Side-chain variants of a minibinder against a methyl-accepting chemotaxis protein

The starting design was a 91-residue minibinder whose first helix lay along a helical surface of the target, a methyl-accepting chemotaxis protein from Gammaproteobacteria.

Target sequence: MTERIKRAQAVSEAANIAQTISQETTRFAETGSELLAASVAISSAISEQVSRTSGLIGQLNEQSKSIEAIVSTISSIAEQTNLLALNAAIEAARAGDQGRGFAVVADEVRQLAARTSLSTGEIASVVQKNRELTAQITGNINEVATSAQRGKEQIGEVSGVMAQIEQGAINVTETVSNLAIGS

Starting design: PRRSYRPTFRTPRRRAVNPQLRRLFGFIAEARLAFYEAYLEFYAEDGDEEGLEELLEATEDFAELVEDLGGSEELIEGYEEAIERIEEALA

Backbone model:
């Protein structure tokens, strides 16, 4: 009686402990799965932000192309205006006193055209630098997209491990339950 | 001297214009208007009918570009007035 009863009590105590541990393990696996689901939602939000940022970069590139075209047009107009003003100065010199007022206007127009050409050159340089920066941002956003995708894949792997842990805890609970019935 | 300022390139379609680019275009277009007005006075004083005809064509061509690139109402009106004055000098 005493030896058999002591073994039965030890098995029953071990079964109770195992069931408690299994119930805690199931709860931890459920909490882990909820955190992983929240992490998937974060990864999806990151992917959406990447998509939106890529769209904005595309708009910046189109705007830069438009600005470059306009700057080229204004530069050509300024060069043409400078030549017109030079020709006007020559004609004013040929007219002597009659061309004096014409010569003043031609010189002012020539100076404005020259300053316009310098300004368009500076703007073109700034636009080119902006295009270079936009290209770097494109590279960075692609790296963020890759990192977000890798994170999502890793979350999927951890989710699978959590499912295996939960199933293991369920199997222990069933085994412990079957032991009590068989007894 | 021959005309060397006829526009020969495609005008870009405007959607959003940088305000600084609009001001820069305005400055050069105003400078050209002053130039055309000075030429009008010079050619009309000399009775240079061939010069006035060339000036009219050039002013009309550039006025079209001013409209295409979105010049101010004041600038567009300035070019229209200059064209009318050249036409009156030719009459």
């Amino acid at each position: 009686m005493t030896e058999r009863i002591k073994r039965a009590q030890a098995v029953s105590e071990a079964a109770n402990i195992a069931q408690t541990i299994s119930q805690e393990t199931t709860r931890f696996a459920e909490t882990g799965s909820e955190l992983l689901a929240a992490s998937v939602a974060i990864s999806s939000a990151i992917s959406e932000q990447v998509s939106r940022t890529s769209g904005l970069i595309g708009q910046l590139n189109e705007q830069s192309k438009s600005i470059e075209a306009i700057v080229s047009t204004i530069s050509s107009i300024a060069e043409q205006t400078n030549l017109l003003a030079l020709n006007a100065a020559i004609e004013a010199a040929r007219a002597g006193d009659q061309g004096r007022g014409f010569a003043v206007v031609a010189d002012e127009v020539r100076q404005l055209a020259a300053r316009t050409s310098l300004s368009t050159g500076e703007i073109a340089s700034v636009v080119q630098k902006n295009r270079e920066l936009t290209a770097q941002i494109t590279g960075n956003i692609n790296e963020v997209a890759t990192s977000a995708q890798r994170g999502k894949e890793q979350i999927g792997e951890v989710s699978g491990v959590m499912a295996q842990i939960e199933q293991g805890a369920i199997n222990v609970t069933e085994t412990v339950s079957n032991l009590a019935i068989g007894s | 001297p021959r005309r060397s300022y006829r526009p020969t390139f495609r005008t870009p379609r405007r959607r959003a214009v940088n305000p600084q680019l609009r001001r820069l275009f305005g400055f050069i277009a105003e400078a050209r208007l002053a130039f055309y007005e000075a030429y009008l006075e010079f050619y009309a004083e000399d009775g240079d009918e061939e010069g006035l005809e060339e000036l009219l064509e050039a002013t009309e061509d550039f006025a079209e570009l001013v409209e295409d690139l979105g010049g101010s109402e004041e600038l567009i009106e300035g070019y229209e007035e200059a064209i009318e004055r050249i036409e009156e000098a030719l009459a």

At one end of that helix, binder Leu21, Leu24 and Phe25 covered a patch around target Ile70, Ile74 and Ile123. In the middle, binder Ile28 and Ala31 packed against the target while Arg32 made hydrogen bonds. Farther along, binder Phe35, Ala38, Tyr39 and Phe42 met the region around target Ala88 and Phe102. The binder's second helix and N-terminal loop also made contact.

All structures and outcomes were computed predictions, not measurements. Each design was compared with the best one so far, called the reference, and mutations were carried forward only where stated.

(1) With p.Arg32Pro introduced, the reference was predicted to remain the better binder. Binder Arg32 had hydrogen-bonded to target Gln80 and Thr81, and the variant could not be placed reliably. Proline cannot replace those bonds and probably also distorted the helix.

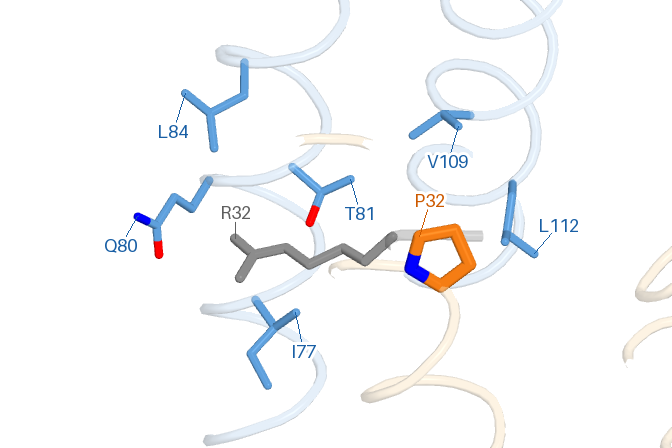
The p.Arg32Pro site, with the old side chain gray, the new one orange, and target residues including Gln80 and Thr81 blue. These views use one predicted model apiece and draw its polar contacts as dashes; some don't hold up in repeat predictions, and the text doesn't count them.

(2) The combination of p.Ala31Trp and p.Ala34Ile was rated a probably worse binder in the modelling. Binder Ala31 had rested against target Val109 and Leu112, while Ala34 grazed target Val105. No dependable pose emerged, perhaps because one or both larger side chains held the helices apart.

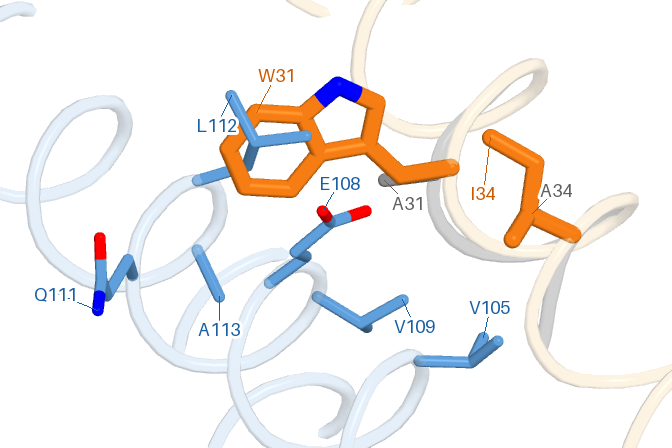
Mutations p.Ala31Trp and p.Ala34Ile, laid onto the earlier pose near target Val105, Val109 and Leu112.

(3) The variant with p.Phe27Glu, p.Asp46Arg and p.Leu65Ser, modelled with the target, was seemingly a stronger binder. Where their predecessors had made no steady contact, binder Glu27 brushed target Leu112, and Arg46 brushed target Ala95, Gln98 and Gly99. Binder Ser65 lost the leucine's contact with target Ile77. Elsewhere, binder Ile28 exchanged target Ala78 for Leu112 and binder Leu69 reached target Thr73, while binder Tyr5 and Ala31 left target Leu84 and Val109, respectively. These mixed changes did not explain the gain. All three mutations entered the reference.

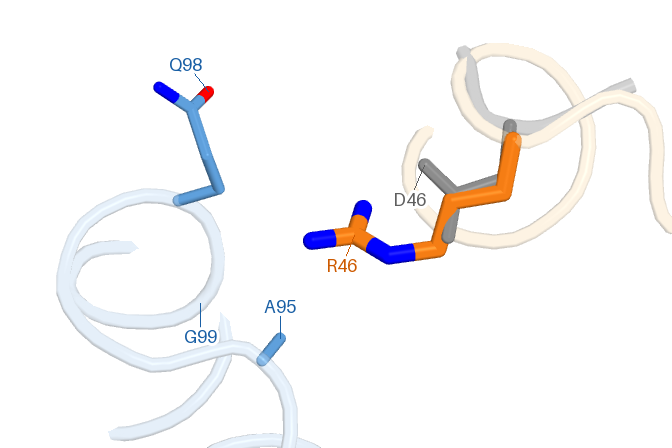
Mutation p.Asp46Arg beside target Ala95, Gln98 and Gly99.

(4) Carrying p.Leu21Val, p.Leu24Phe and p.Phe25Ser, the binder was impaired in predicted binding. Its Val21 kept target Ile123 but lost Ile70 and Val71, its Ser25 kept target Ile74 but lost Ile77, and its Phe24 met only target Ser119. The hydrogen bond from binder Arg32 to target Gln80 also disappeared. Poorer coverage of the hydrophobic patch was a likely cause, though no mutation was isolated.

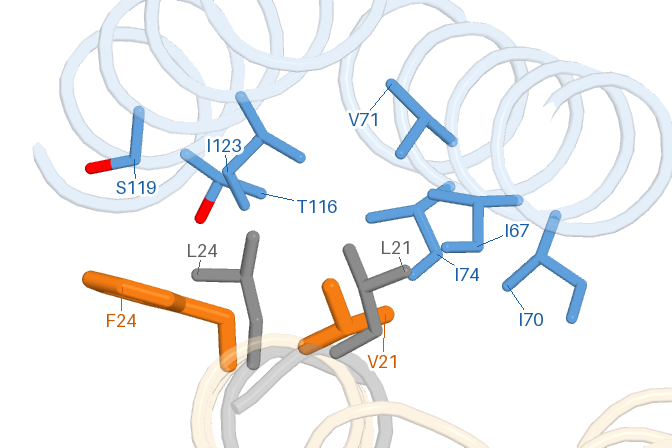
Mutations p.Leu21Val and p.Leu24Phe with target Ile70, Val71, Ile74, Ser119 and Ile123.

(5) Together, p.Tyr5Gln and p.Ile28Thr seemed to hurt predicted binding. Binder Tyr5 had no stable contact in the reference, whereas Ile28 lay among target Ile77, Thr81, Leu112, Ala113 and Thr116. The variant's placement was uncertain. A smaller, polar threonine may have filled this central site poorly, although the loop mutation could have contributed.

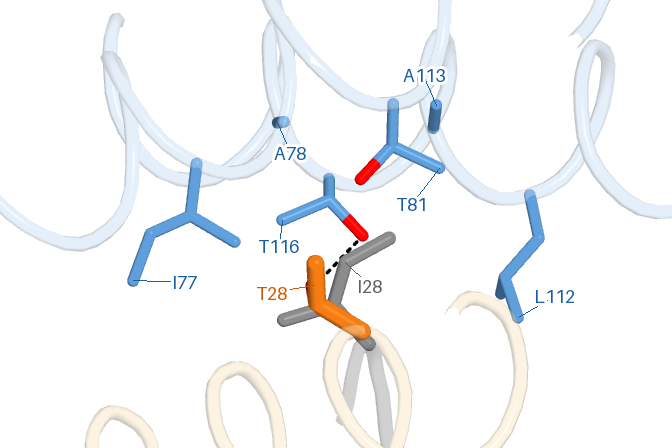
Mutation p.Ile28Thr among target Ile77, Thr81, Leu112, Ala113 and Thr116.

(6) With p.Ala31Tyr and p.Tyr39Arg applied, the reference was predicted to be by far the better binder. Binder Ala31 had touched target Leu112, and Tyr39 had covered target Ala88 and Phe102. No convincing complex was obtained; crowding at the first site and charge against nonpolar surface at the second were both plausible causes.

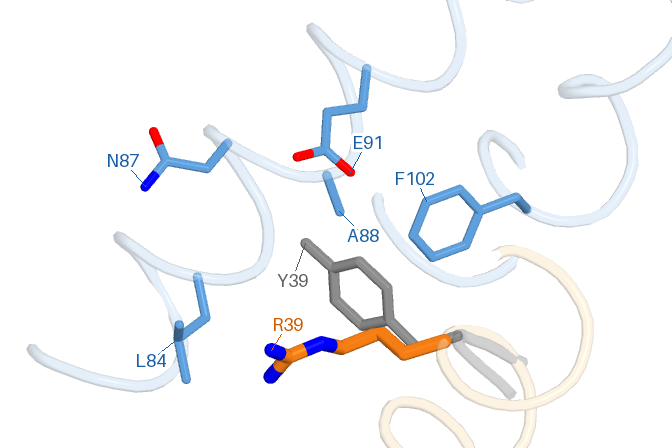
Mutation p.Tyr39Arg near target Leu84, Ala88, Glu91 and Phe102.

(7) The set p.Leu21Phe, p.Tyr43Phe and p.Arg46Phe was computed to give a much worse binder. Its pose was unresolved. Phenylalanine lacks the hydroxyl with which binder Tyr43 had bonded to target Glu91, and may have fitted less well than binder Leu21 among target Ile70, Val71 and Ile123. It also replaced the binder's charged, lightly contacting Arg46.

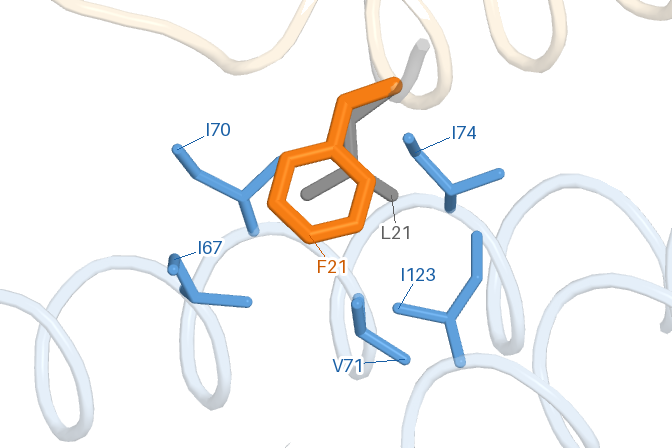
Mutation p.Leu21Phe with target Ile70, Val71 and Ile123.

(8) The variant with p.Leu21Pro, p.Tyr39Met and p.Phe42Ile was, as modelled, a far weaker binder. It had no trustworthy pose. Both ends of the interface were altered: proline may have disturbed the binder helix near target Ile70 and Ile123, while the other mutations removed aromatic rings that had rested on target Phe102.

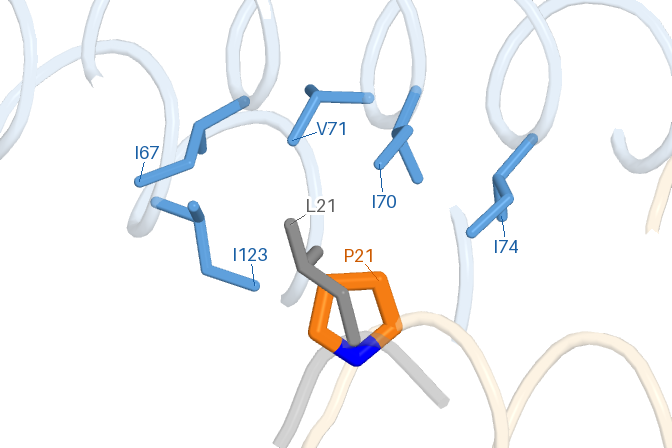
Mutation p.Leu21Pro with target Ile70, Val71 and Ile123.

(9) Carrying p.Ser65Leu, the binder was improved in predicted binding. This return to the starting residue on the second helix restored contact with target Ile77, although binder Leu69 left target Thr73. Leucine's nonpolar surface or its greater helix propensity may have helped. The mutation was kept.

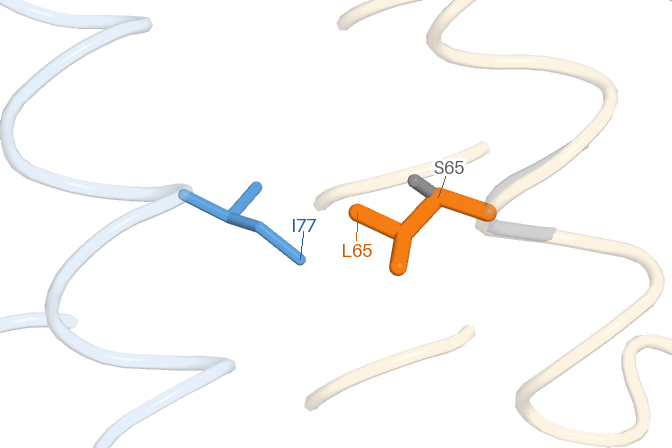
Mutation p.Ser65Leu beside target Ile77.

(10) On its own, p.Arg46Tyr seemed to hurt predicted binding severely. Binder Arg46 had only skimmed target Ala95 and Gln98, yet the variant could not be positioned with confidence. Such light contacts did not explain so large a loss.

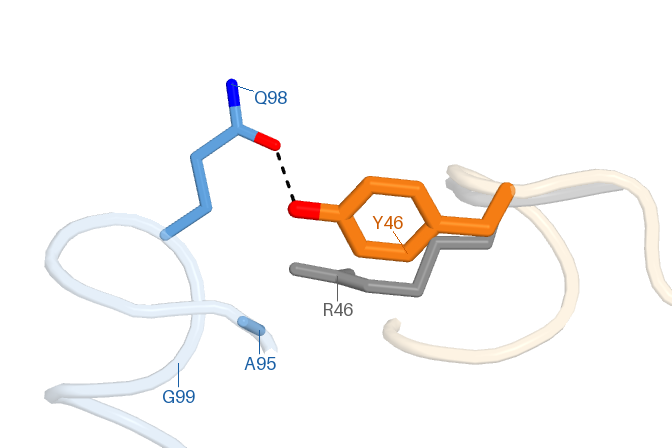
Mutation p.Arg46Tyr near target Ala95, Gln98 and Gly99.

(11) With p.Phe35Leu and p.Tyr39Phe introduced, the reference was predicted to be outperformed as a binder. Binder Leu35 retained target Leu84, Ala85 and Val109 but gave up Ala88, Phe102 and Ala106. Binder Phe39 still covered target Ala88 and Phe102 and added Leu84. Binder Tyr36 also reached target Leu84, Ala31 regained target Val109, and Arg32 gained a hydrogen bond to the backbone of target Ile77. The slightly smaller pair may have let the helix settle closer. Both were carried forward, with their separate effects unknown.

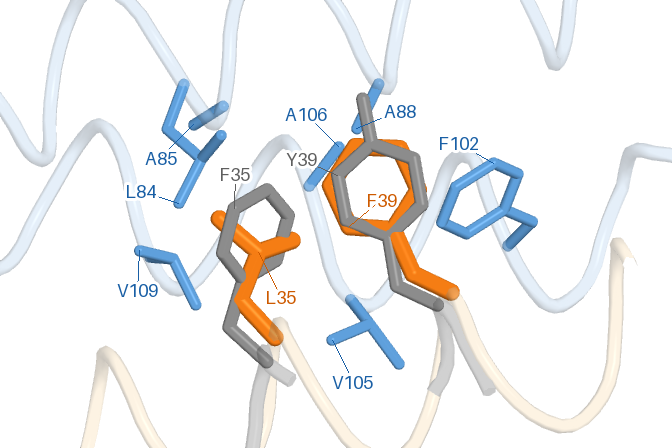
Mutations p.Phe35Leu and p.Tyr39Phe with target Leu84, Ala85, Ala88, Phe102 and Val109.

(12) The combination of p.Leu24Phe, p.Phe25Tyr and p.Ala31Val was rated a far worse binder in the modelling. Binder Leu24 had contacted target Ser119, Phe25 had covered target Ile74 and Ile77, and Ala31 had faced target Val109 and Leu112. No reliable arrangement was found. Each mutation added bulk, which suggested crowding.

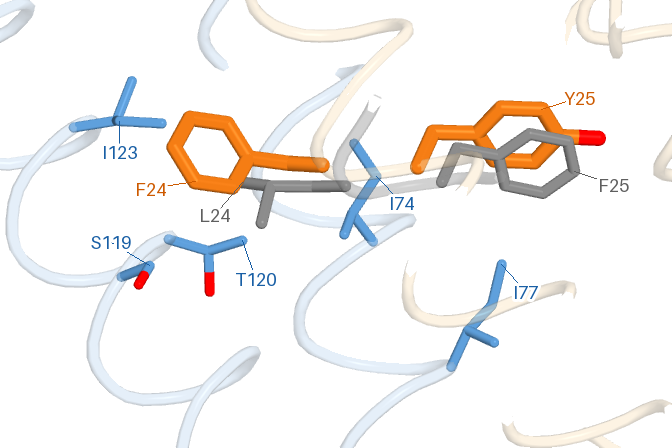
Mutations p.Leu24Phe and p.Phe25Tyr near target Ile74, Ile77 and Ser119.

(13) The variant with p.Val17Arg and p.Phe42Ile, modelled in the complex, was seemingly a much weaker binder. In the binder loop, Arg17 lost valine's faint contact with target Ile70. Binder Ile42 kept target Phe102 but no longer reached Glu91 or Ala95. Although binder Phe39 gained target Asn87, binder Ile28, Ala31 and Ala38 lost target Thr116, Leu112 and Val105, respectively, suggesting that the helix had shifted.

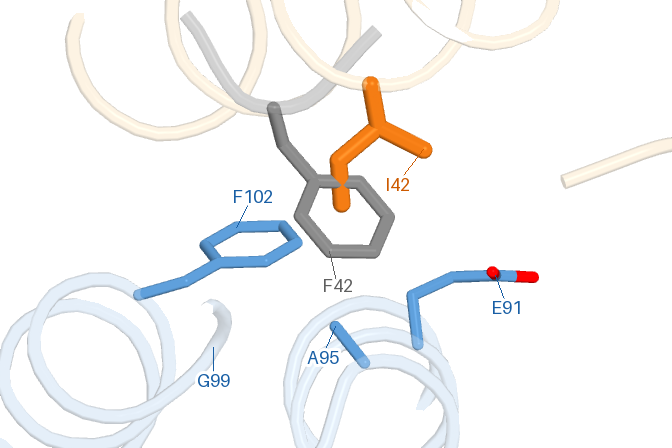
Mutation p.Phe42Ile with target Glu91, Ala95 and Phe102.

(14) Carrying p.Pro12Ala, p.Arg46Gln and p.Leu65Glu, the binder was essentially unchanged in predicted binding. Its loop position 12 made no steady contact in either form, and its Gln46 grazed target Gln98. Binder Glu65 only brushed target Thr73 and Ile77, but renewed packing of binder Leu69 against target Thr73 may have compensated. The reference was retained.

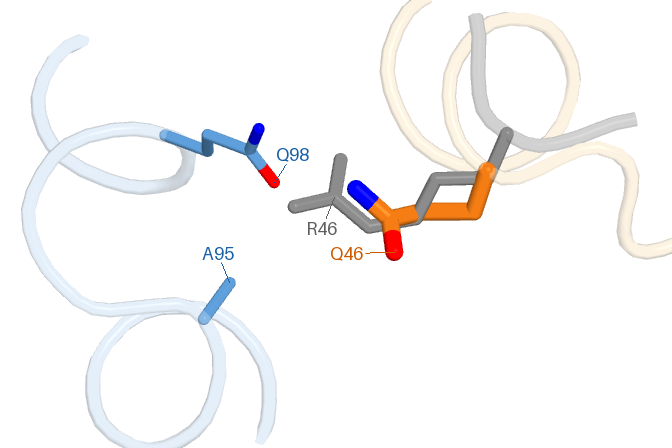
Mutation p.Arg46Gln beside target Ala95 and Gln98.

(15) The single mutation p.Ala31Tyr seemed to hurt predicted binding. Binder Tyr31 kept target Leu112 but lost Val109, and binder Arg32 lost its bond to the backbone of target Ile77. The ring probably prevented the close approach that alanine allowed.

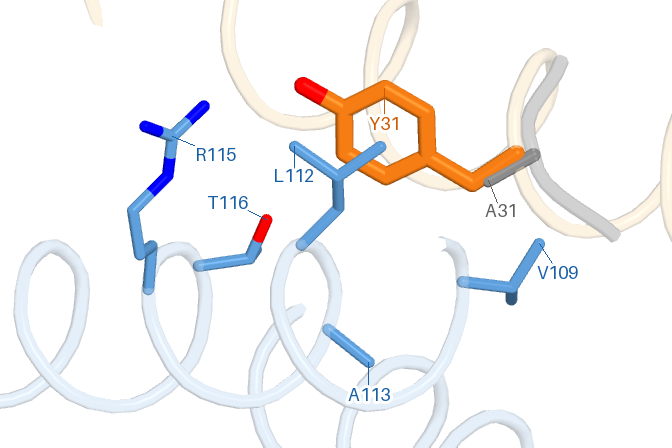
Mutation p.Ala31Tyr with target Val109, Leu112 and Ala113.

(16) With p.Arg32Asn applied, the reference was expected to remain much the better binder. Binder Arg32 had bonded to target Gln80, Thr81 and the Ile77 backbone, and the variant had no well-defined pose. Asparagine, though polar, was probably too short to span this network.

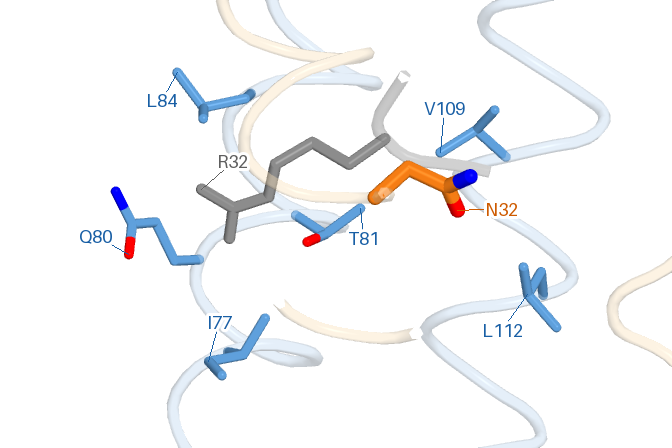
Mutation p.Arg32Asn with target Ile77, Gln80 and Thr81.

(17) The mutation p.Phe62Lys was computed to give a far worse binder. Binder Phe62 had leaned on target Ile77 from the second helix, and the variant's position was left uncertain. A charged lysine presumably suited this nonpolar contact poorly and may also have loosened the binder's own fold.

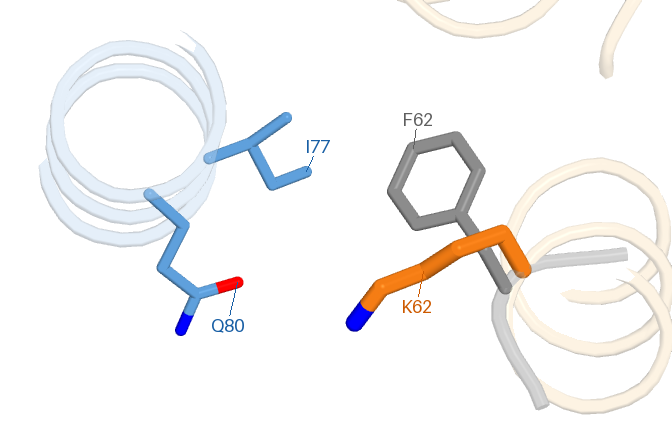
Mutation p.Phe62Lys near target Ile77 and Gln80.

(18) The variant with p.Leu24Met, p.Arg32Pro and p.Arg46Asn was, as modelled, a much weaker binder. No credible pose was obtained. Proline again removed the central hydrogen-bonding side chain, a likely contributor, but the changes at binder Leu24, beside target Ser119, and at the peripheral Arg46 could not be separated from it.

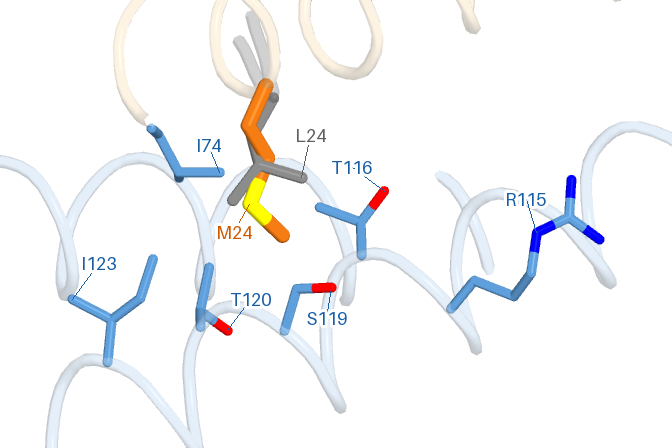
Mutation p.Leu24Met, laid onto the earlier pose near target Ile74, Thr116 and Ser119.

Design 11 was the best overall and was predicted to bind far better than the start, with a confidently modelled interface. It differed from the start by p.Phe27Glu, p.Phe35Leu, p.Tyr39Phe and p.Asp46Arg.

Final design: PRRSYRPTFRTPRRRAVNPQLRRLFGEIAEARLALYEAFLEFYAERGDEEGLEELLEATEDFAELVEDLGGSEELIEGYEEAIERIEEALA

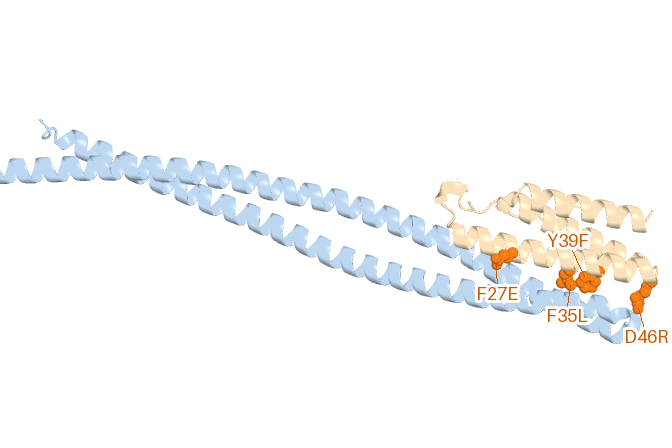
The final complex, with the target pale blue, the binder pale orange, and side chains differing from the start shown as orange spheres.

Against this target, the predictions favored a long, mostly nonpolar helical face with arginine at binder position 32, reaching target Gln80, Thr81 and the Ile77 backbone. Single mutations also supported a small alanine at 31, opposite target Val109 and Leu112, and phenylalanine at 62, against target Ile77. At binder position 65, leucine was preferred to serine, although glutamate was tolerated in combination.

On the less direct evidence of combined mutations, the predictions favored binder Leu21, Leu24, Phe25 and Ile28 over the target's isoleucine-rich patch, and binder Leu35, Phe39 and Phe42 across target Leu84, Ala88 and Phe102. Binder position 46 accommodated arginine or glutamine. The predictions disfavored an aromatic ring there, proline within the contact helix, added bulk at 31, a short side chain at 32, and polar replacements for the binder's main hydrophobic contacts.